The binder covers a patch of an ABM domain-containing protein made of helices, a strand and the loop leading into that strand. The patch offers acidic and amide side chains, several hydrophobic ones, and backbone groups available for hydrogen bonds.

Target sequence: MSEPTILHATFTAQPGAGDRVAALVRDFAEVVRAEEGNIVFDATRLVDDPDRFFVYEVYCDEAAFQAHIAAPAGVPFNAALQELIVEPSSQLTFLRRL

Starting antibody Fv: VH: EVQLVESGGGLVQPGGSLRLSCAASGFDFEYSSMNWVRQAPGKGLEWVSWISGKGSKTYYADSVKGRFTISRDNAKNSLSLQMNSLRDEDTAVYYCARSLGFGGPGENFVWGQGTTVTVSS VL: DIQMTQSPSSVSASVGDRVTITCRASQGISIYLAWYQQKPGKAPKFLIYAASILASGVPSRFSGSGSGTDFTLTISSLQPEDFATYYCLQVYSFPPTFGGGTKVEIK

Folding the sequences together gives this model.
Amino acid sequence: MSEPTILHATFTAQPGAGDRVAALVRDFAEVVRAEEGNIVFDATRLVDDPDRFFVYEVYCDEAAFQAHIAAPAGVPFNAALQELIVEPSSQLTFLRRL
Amino acid sequence: EVQLVESGGGLVQPGGSLRLSCAASGFDFEYSSMNWVRQAPGKGLEWVSWISGKGSKTYYADSVKGRFTISRDNAKNSLSLQMNSLRDEDTAVYYCARSLGFGGPGENFVWGQGTTVTVSS
Amino acid sequence: DIQMTQSPSSVSASVGDRVTITCRASQGISIYLAWYQQKPGKAPKFLIYAASILASGVPSRFSGSGSGTDFTLTISSLQPEDFATYYCLQVYSFPPTFGGGTKVEIK
């Protein structure tokens, strides 16, 4: 069995953009969850700083993650997100299951 | 086919100005963030500037901040670098490079052929 | 700014040799490291992203490893087309910064 690809994505909305980022990510999450290889796409925002976002993602293997990165729906999502966040883009950190 | 073609390089005196252009084709330009990267003769690569797909965010290397301005015209699929107050150390080949701005490790950078800027008295 | 220290600055090698290039970051960058190949007179070519994942079309003799601060690019059996200069690039934070390059030359 292939090892799952596990990661989190983080990003920070620019001042005043928090709810727009939330709506954008919520809509994108529905698209990602429909991908064959996506197991988890849990989008959250920090309780103490709701402009800060944390997305937990699990894909069945590396190929599924690469298919997600290459998916056409990601292009307009990432372009829109990039304009609304502090960082140049979402910040990915890969994880290993214990 | 993705293509990036730089132009506008040349010989200029210290304190002078040049405007570099990069013509893009073969992809949805407005969905790609863009970079300028330079390479002085016989030296390594140095990142210069970045602009988001819609142009709302820009970043500059400290060595060029205040002197260089990155801009884009999405209607014409063009990227520009206005270079003012040029110095001898700005002599380099300048490349434009496409990225999607998706979190650091992920994207193919597609590079142009480069255009040469020479700053000399 | 995050400084990237690349070593060696050059290496002389023969076809078939194993070549190892290292890159060290001045602070932790997780796996936010890319490797580029550049031949004289050409633009750089993207080889590896996320420290270890080969870009599409890159031969399997290339491999990358590392996380945090210490990273390695390995060419398992050097081919004639691999004589080039190799650069690491951190993309963890602005400004993105390149290593100084490693020139792989014919012995």

Binder residues are marked HC (heavy chain) or LC (light chain) and numbered sequentially along each chain, while unmarked residues belong to the target. At the start, CDR-H2 meets the stretch from Q82 to E87, CDR-H3 reaches N78, S89 and S90, and CDR-L1 lies against L92 and F94. All structures and outcomes here come from computational prediction, and none has been confirmed by experiment.

## Candidate 1: HC K57S and LC I31F

With HC K57S and LC I31F, the predicted hold on the target is far looser than in the starting design. HC K57 hydrogen-bonds to the backbone of Q82, I85 and E87, and LC I31 rests against F94. The candidate cannot be placed reliably, so its contacts are unknown. Serine is probably too short to span that loop, although neither edit is tested alone.

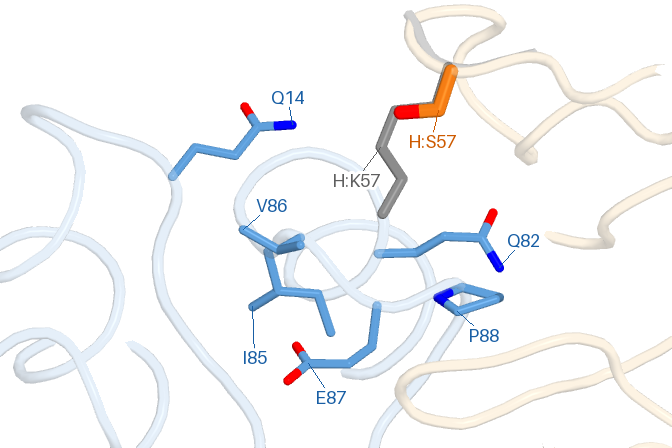
HC K57S overlaid on the earlier pose near target Q82, I85 and E87, with the old side chain gray, the new one orange and target residues blue. Dashes in these pictures mark polar contacts in a single prediction; a bond that most other predictions lack is treated as absent in the text.

## Candidate 2: HC G103E and LC I31F

The predicted binding outcome for HC G103E with LC I31F is a loss against the current lead, still the starting design. The backbone of HC G103 hydrogen-bonds to S89 and S90. Glutamate gives up those bonds, lies against L92 and brings its negative charge near E57. LC F31 touches F94 just as the isoleucine does, so the missing bonds and charge repulsion are the likelier causes.

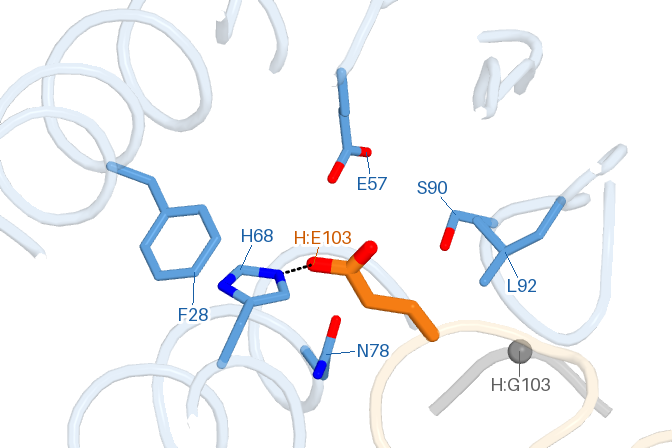
HC G103E with target E57, S90 and L92.

## Candidate 3: HC L100S

Incorporating HC L100S is expected to leave affinity about the same. Neither leucine nor serine at this CDR-H3 position keeps up a contact with the target, which may be why losing the hydrophobic side chain matters little. The edit is not kept.

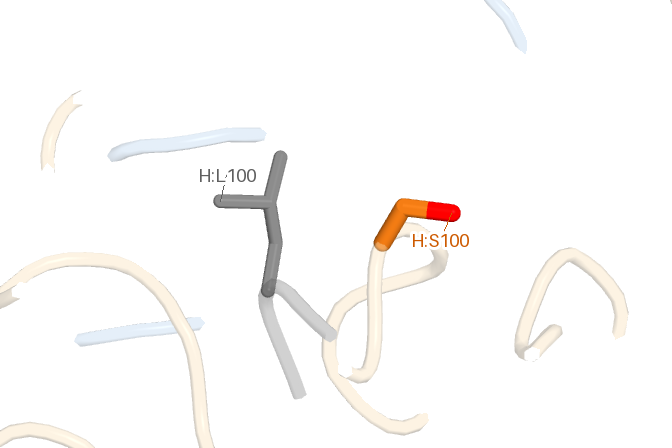
HC L100S, with no target residue near enough to draw.

## Candidate 4: HC K57W and HC G101N

The binder with HC K57W and HC G101N is predicted to bind far more weakly than the current lead. No dependable pose emerges. HC G101 has no lasting contact to lose, whereas HC K57 ties down three loop residues. A rigid indole seems a poor substitute for lysine's flexible reach and charged tip, though the asparagine may also disturb CDR-H3.

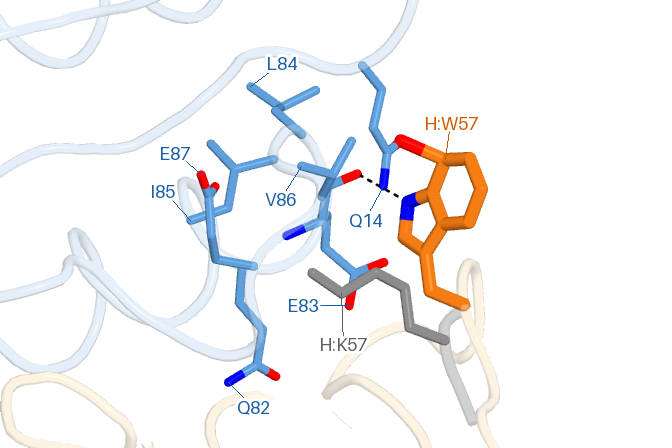
HC K57W beside target Q14 and the stretch from Q82 to E87.

## Candidate 5: HC G104R

The edit is HC G104R, and computed affinity is roughly maintained. The glycine only grazes S89, while arginine reaches N78, and HC F102 picks up a contact with P88. There appears to be room for a long side chain in this part of CDR-H3, but the extra contacts bring no clear benefit and the glycine stays.

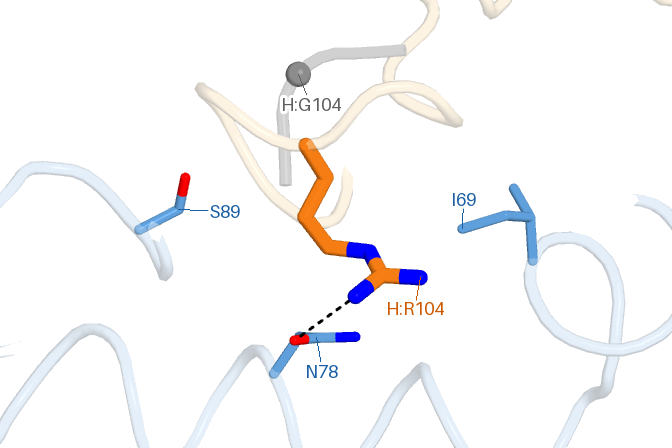
HC G104R with target I69, N78 and S89.

## Candidate 6: LC Y92E

The binder bearing LC Y92E performs like the current lead in the predictions. Tyrosine and glutamate at this CDR-L3 position both just brush Q91. Exchanging an aromatic ring for an acid seems neither to remove nor to create a useful interaction, and the edit is dropped.

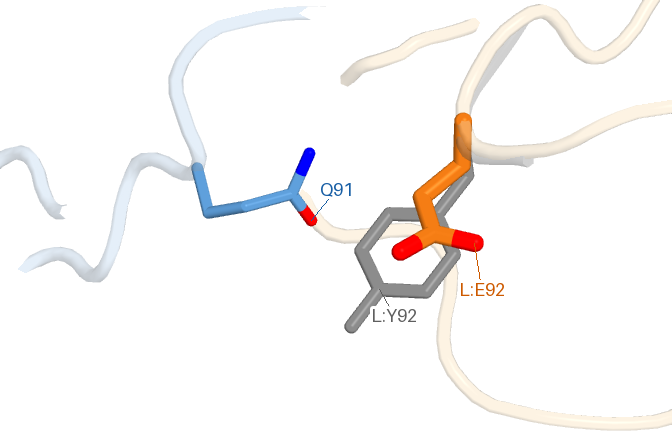
LC Y92E next to target Q91.

## Candidate 7: HC W50Y and HC G101V

HC W50Y and HC G101V together loosen the modelled hold on the target. HC W50 lies against Q82, and tyrosine replaces that packing with a hydrogen bond. The valine adds contact with N78, and LC Y49 gains one with I69. These additions do not explain the decline. The broad tryptophan face or the flexibility of glycine may be missed, but the two cannot be separated here.

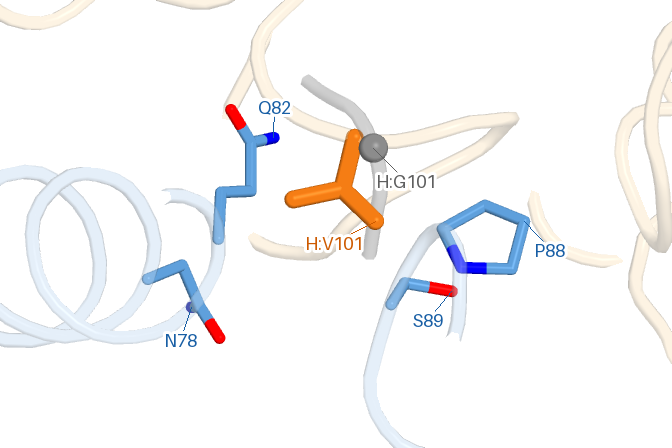
HC G101V among target N78, Q82, P88 and S89.

## Candidate 8: HC S52Q and HC K54E

For HC S52Q with HC K54E, the computed binding outcome is a large loss. Both CDR-H2 positions engage E83: HC S52 through a hydrogen bond, and HC K54 through packing and a bond from its backbone. The candidate has no trustworthy pose. Glutamine plausibly crowds the site, while glutamate would put a negative charge in place of a positive one beside the acidic E83.

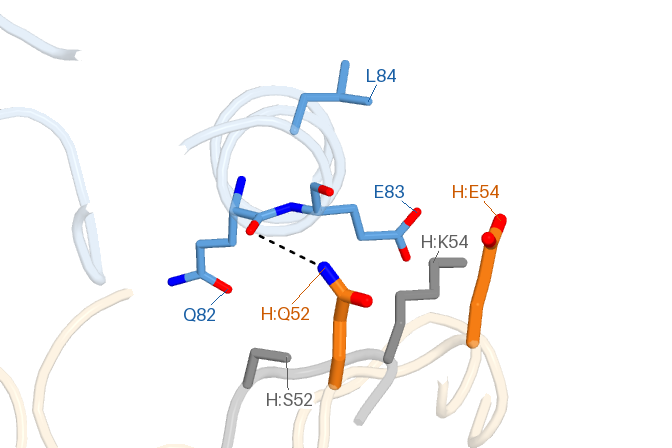
HC S52Q and HC K54E near target Q82, E83 and L84.

## Candidate 9: HC K57R and LC Y92R

Incorporating HC K57R and LC Y92R is predicted to boost affinity, and this candidate becomes the current lead. HC R57 keeps the bonds to the backbone of Q82, I85 and E87, adds one to that of V86, and packs against E83. Where tyrosine only skims Q91, LC R92 packs against it and hydrogen-bonds to both Q91 and the L92 backbone. The backbones of HC F102 and HC G104 also gain bonds to Q82 and S89, respectively.

Arginine carries several hydrogen-bond donors on a long arm, which should suit exposed carbonyls. How the gain divides between the two edits is unknown.

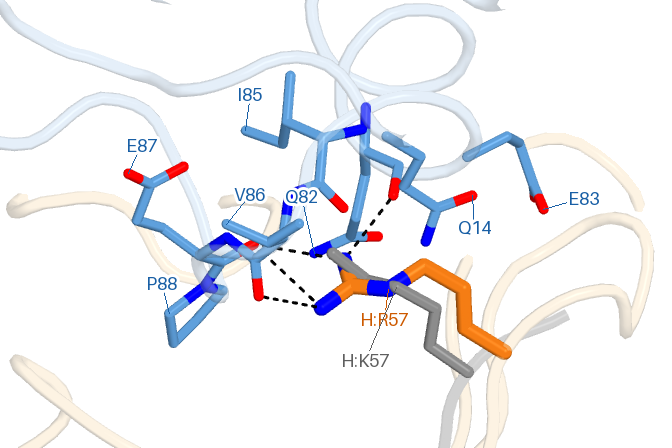
HC K57R with target Q82, E83, I85, V86 and E87.

## Candidate 10: LC F94W

The binder with LC F94W underperforms the current lead in predicted binding. Either ring at this CDR-L3 position sits against P88, and the differences lie elsewhere. HC Y31 loses V75, and HC F102 leaves V75 and A79 while gaining I69. The larger ring may shift the Fv enough to spoil the heavy chain's packing on the helix. The edit is set aside.

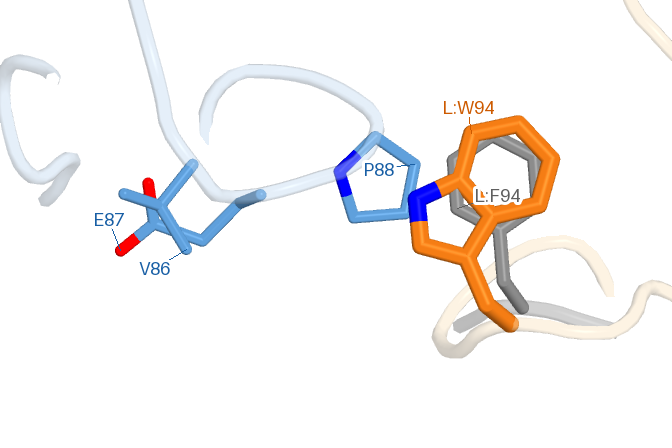
LC F94W beside target V86, E87 and P88.

## Candidate 11: HC S52Y

With HC S52Y, computed affinity worsens sharply. The serine hydrogen-bonds to E83, and the tyrosine variant cannot be positioned with any certainty. Tyrosine also has a hydroxyl, but carries it at the far end of a bulky ring. Together with candidate 8, this suggests that the position needs a small side chain.

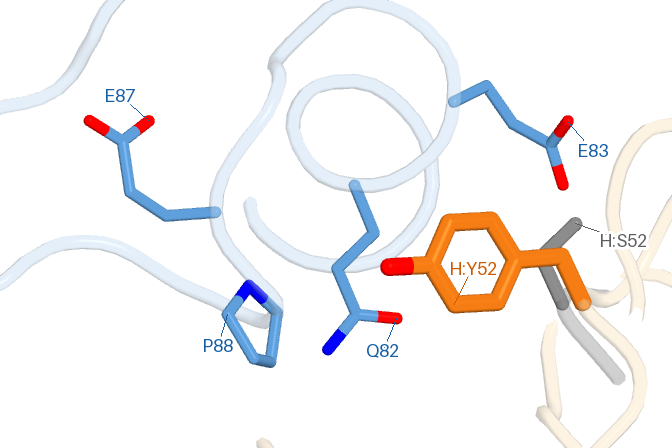
HC S52Y with target Q82, E83, E87 and P88.

## Candidate 12: LC Y32Q

The binder bearing LC Y32Q is predicted to outperform the current lead, and replaces it. The CDR-L1 tyrosine packs against L92 and hydrogen-bonds to the backbone of S90 and L92. Glutamine gives up the packing, keeps both bonds and adds one to S89. Its slim amide can both donate and accept, which may suit this stretch of the target better. The gain comes even though HC W50 loses contact with Q82, and HC F102 with V75 and N78.

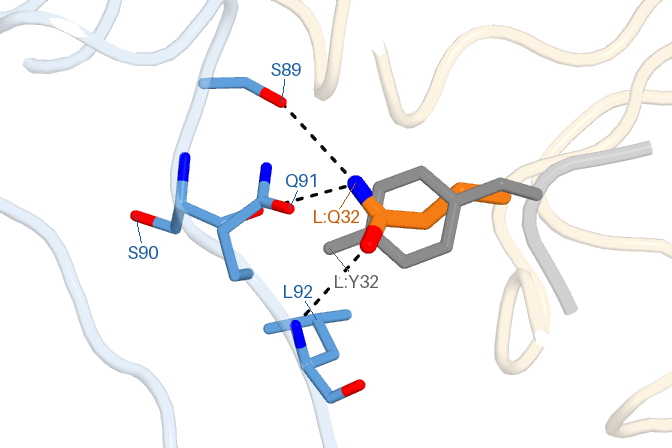
LC Y32Q along target S89, S90, Q91 and L92.

## Candidate 13: LC F94W

LC F94W, now made in a binder carrying LC Q32, tightens the predicted hold and is carried forward. Phenylalanine touches only P88, whereas tryptophan covers E87 and P88 and hydrogen-bonds to the V86 backbone, presumably through its indole NH. HC W50 regains Q82, HC R57 reaches Q14, and HC Y59 bonds to the V86 backbone.

Only LC Y32Q separates this candidate from candidate 10, where the same edit is a loss. The smaller glutamine may let the Fv settle so that the indole can reach the loop backbone.

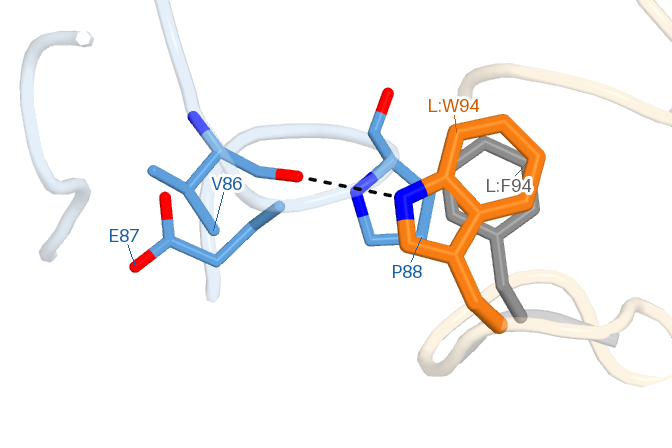
LC F94W with target V86, E87 and P88.

## Candidate 14: HC G101I and LC R92K

Against the current lead, the predicted binding outcome for HC G101I with LC R92K is a loss. Lysine still hydrogen-bonds to Q91, but lacks arginine's packing there and its bond to the L92 backbone. LC Q32 loses its own bond to L92 as well. In CDR-H3, isoleucine meets P88 where glycine lightly touches V75 and N78, and HC L100 comes away from V75. Either fewer bonds to the strand or a displaced CDR-H3 could be responsible.

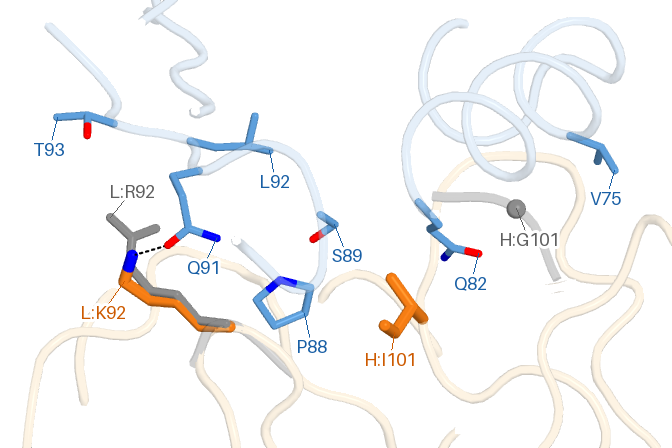
LC R92K and HC G101I with target V75, P88, Q91 and L92.

## Candidate 15: HC L100P and LC R92F

Incorporating HC L100P and LC R92F is expected to reduce affinity greatly. HC L100 rests on V75 in the current lead, and proline makes no stable contact. LC F92 keeps the packing and its own backbone bond to Q91, but its ring has no donor for the L92 backbone. The bonds from LC Q32 to L92 and HC Y59 to V86 disappear, as does the contact of LC I31 with F65.

New packing of HC Y31 on A79, HC P105 on I69 and LC I53 on F65 does not compensate. The lost bonds probably matter, and proline may also distort CDR-H3.

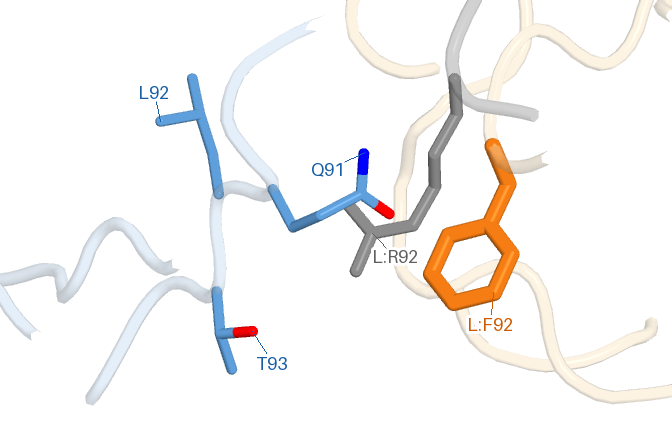
LC R92F beside target Q91, L92 and T93.

## Candidate 16: HC Y31D

The edit is HC Y31D, and computed affinity improves, so it is kept. By this stage the CDR-H1 tyrosine makes only a glancing contact with A79, and aspartate does the same. The contacts do not explain the gain.

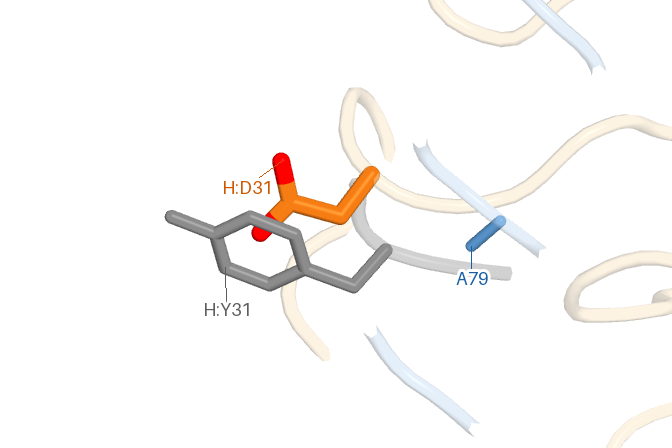
HC Y31D near target A79.

## What the target wants

Candidate 16 is the best design overall, with predicted binding far better than at the start. It carries HC Y31D, HC K57R, LC Y32Q, LC Y92R and LC F94W.

Final sequences: VH: EVQLVESGGGLVQPGGSLRLSCAASGFDFEDSSMNWVRQAPGKGLEWVSWISGKGSRTYYADSVKGRFTISRDNAKNSLSLQMNSLRDEDTAVYYCARSLGFGGPGENFVWGQGTTVTVSS VL: DIQMTQSPSSVSASVGDRVTITCRASQGISIQLAWYQQKPGKAPKFLIYAASILASGVPSRFSGSGSGTDFTLTISSLQPEDFATYYCLQVRSWPPTFGGGTKVEIK

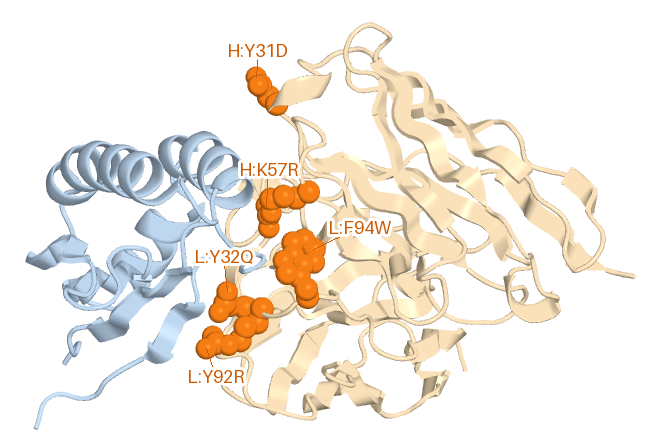
The final complex, with the target pale blue, the binder pale orange and side chains that differ from the start as orange spheres.

The predictions favor side chains that hydrogen-bond to the target's backbone between Q82 and L92. Along the loop, these are a long donor at HC R57, a phenol at HC Y59 and an indole at LC W94, which also covers E87 and P88 but helps only once LC Q32 is present. Toward the strand, they are an amide at LC Q32 and a guanidinium at LC R92. Around these bonds, hydrophobic side chains supply packing: HC W50 on Q82, HC L100 and HC P105 on V75, HC F102 on P88, and LC I31 on F65, L92 and F94.

The predictions disfavor bulk in place of HC S52. On the less certain evidence of paired edits, they also argue against acids facing E83 or E57, serine or tryptophan at HC 57, lysine or phenylalanine at LC 92, and replacing HC G101 or HC G103. Extra packing alone is not reliably rewarded, least of all when bonds to the target's backbone are lost along the way.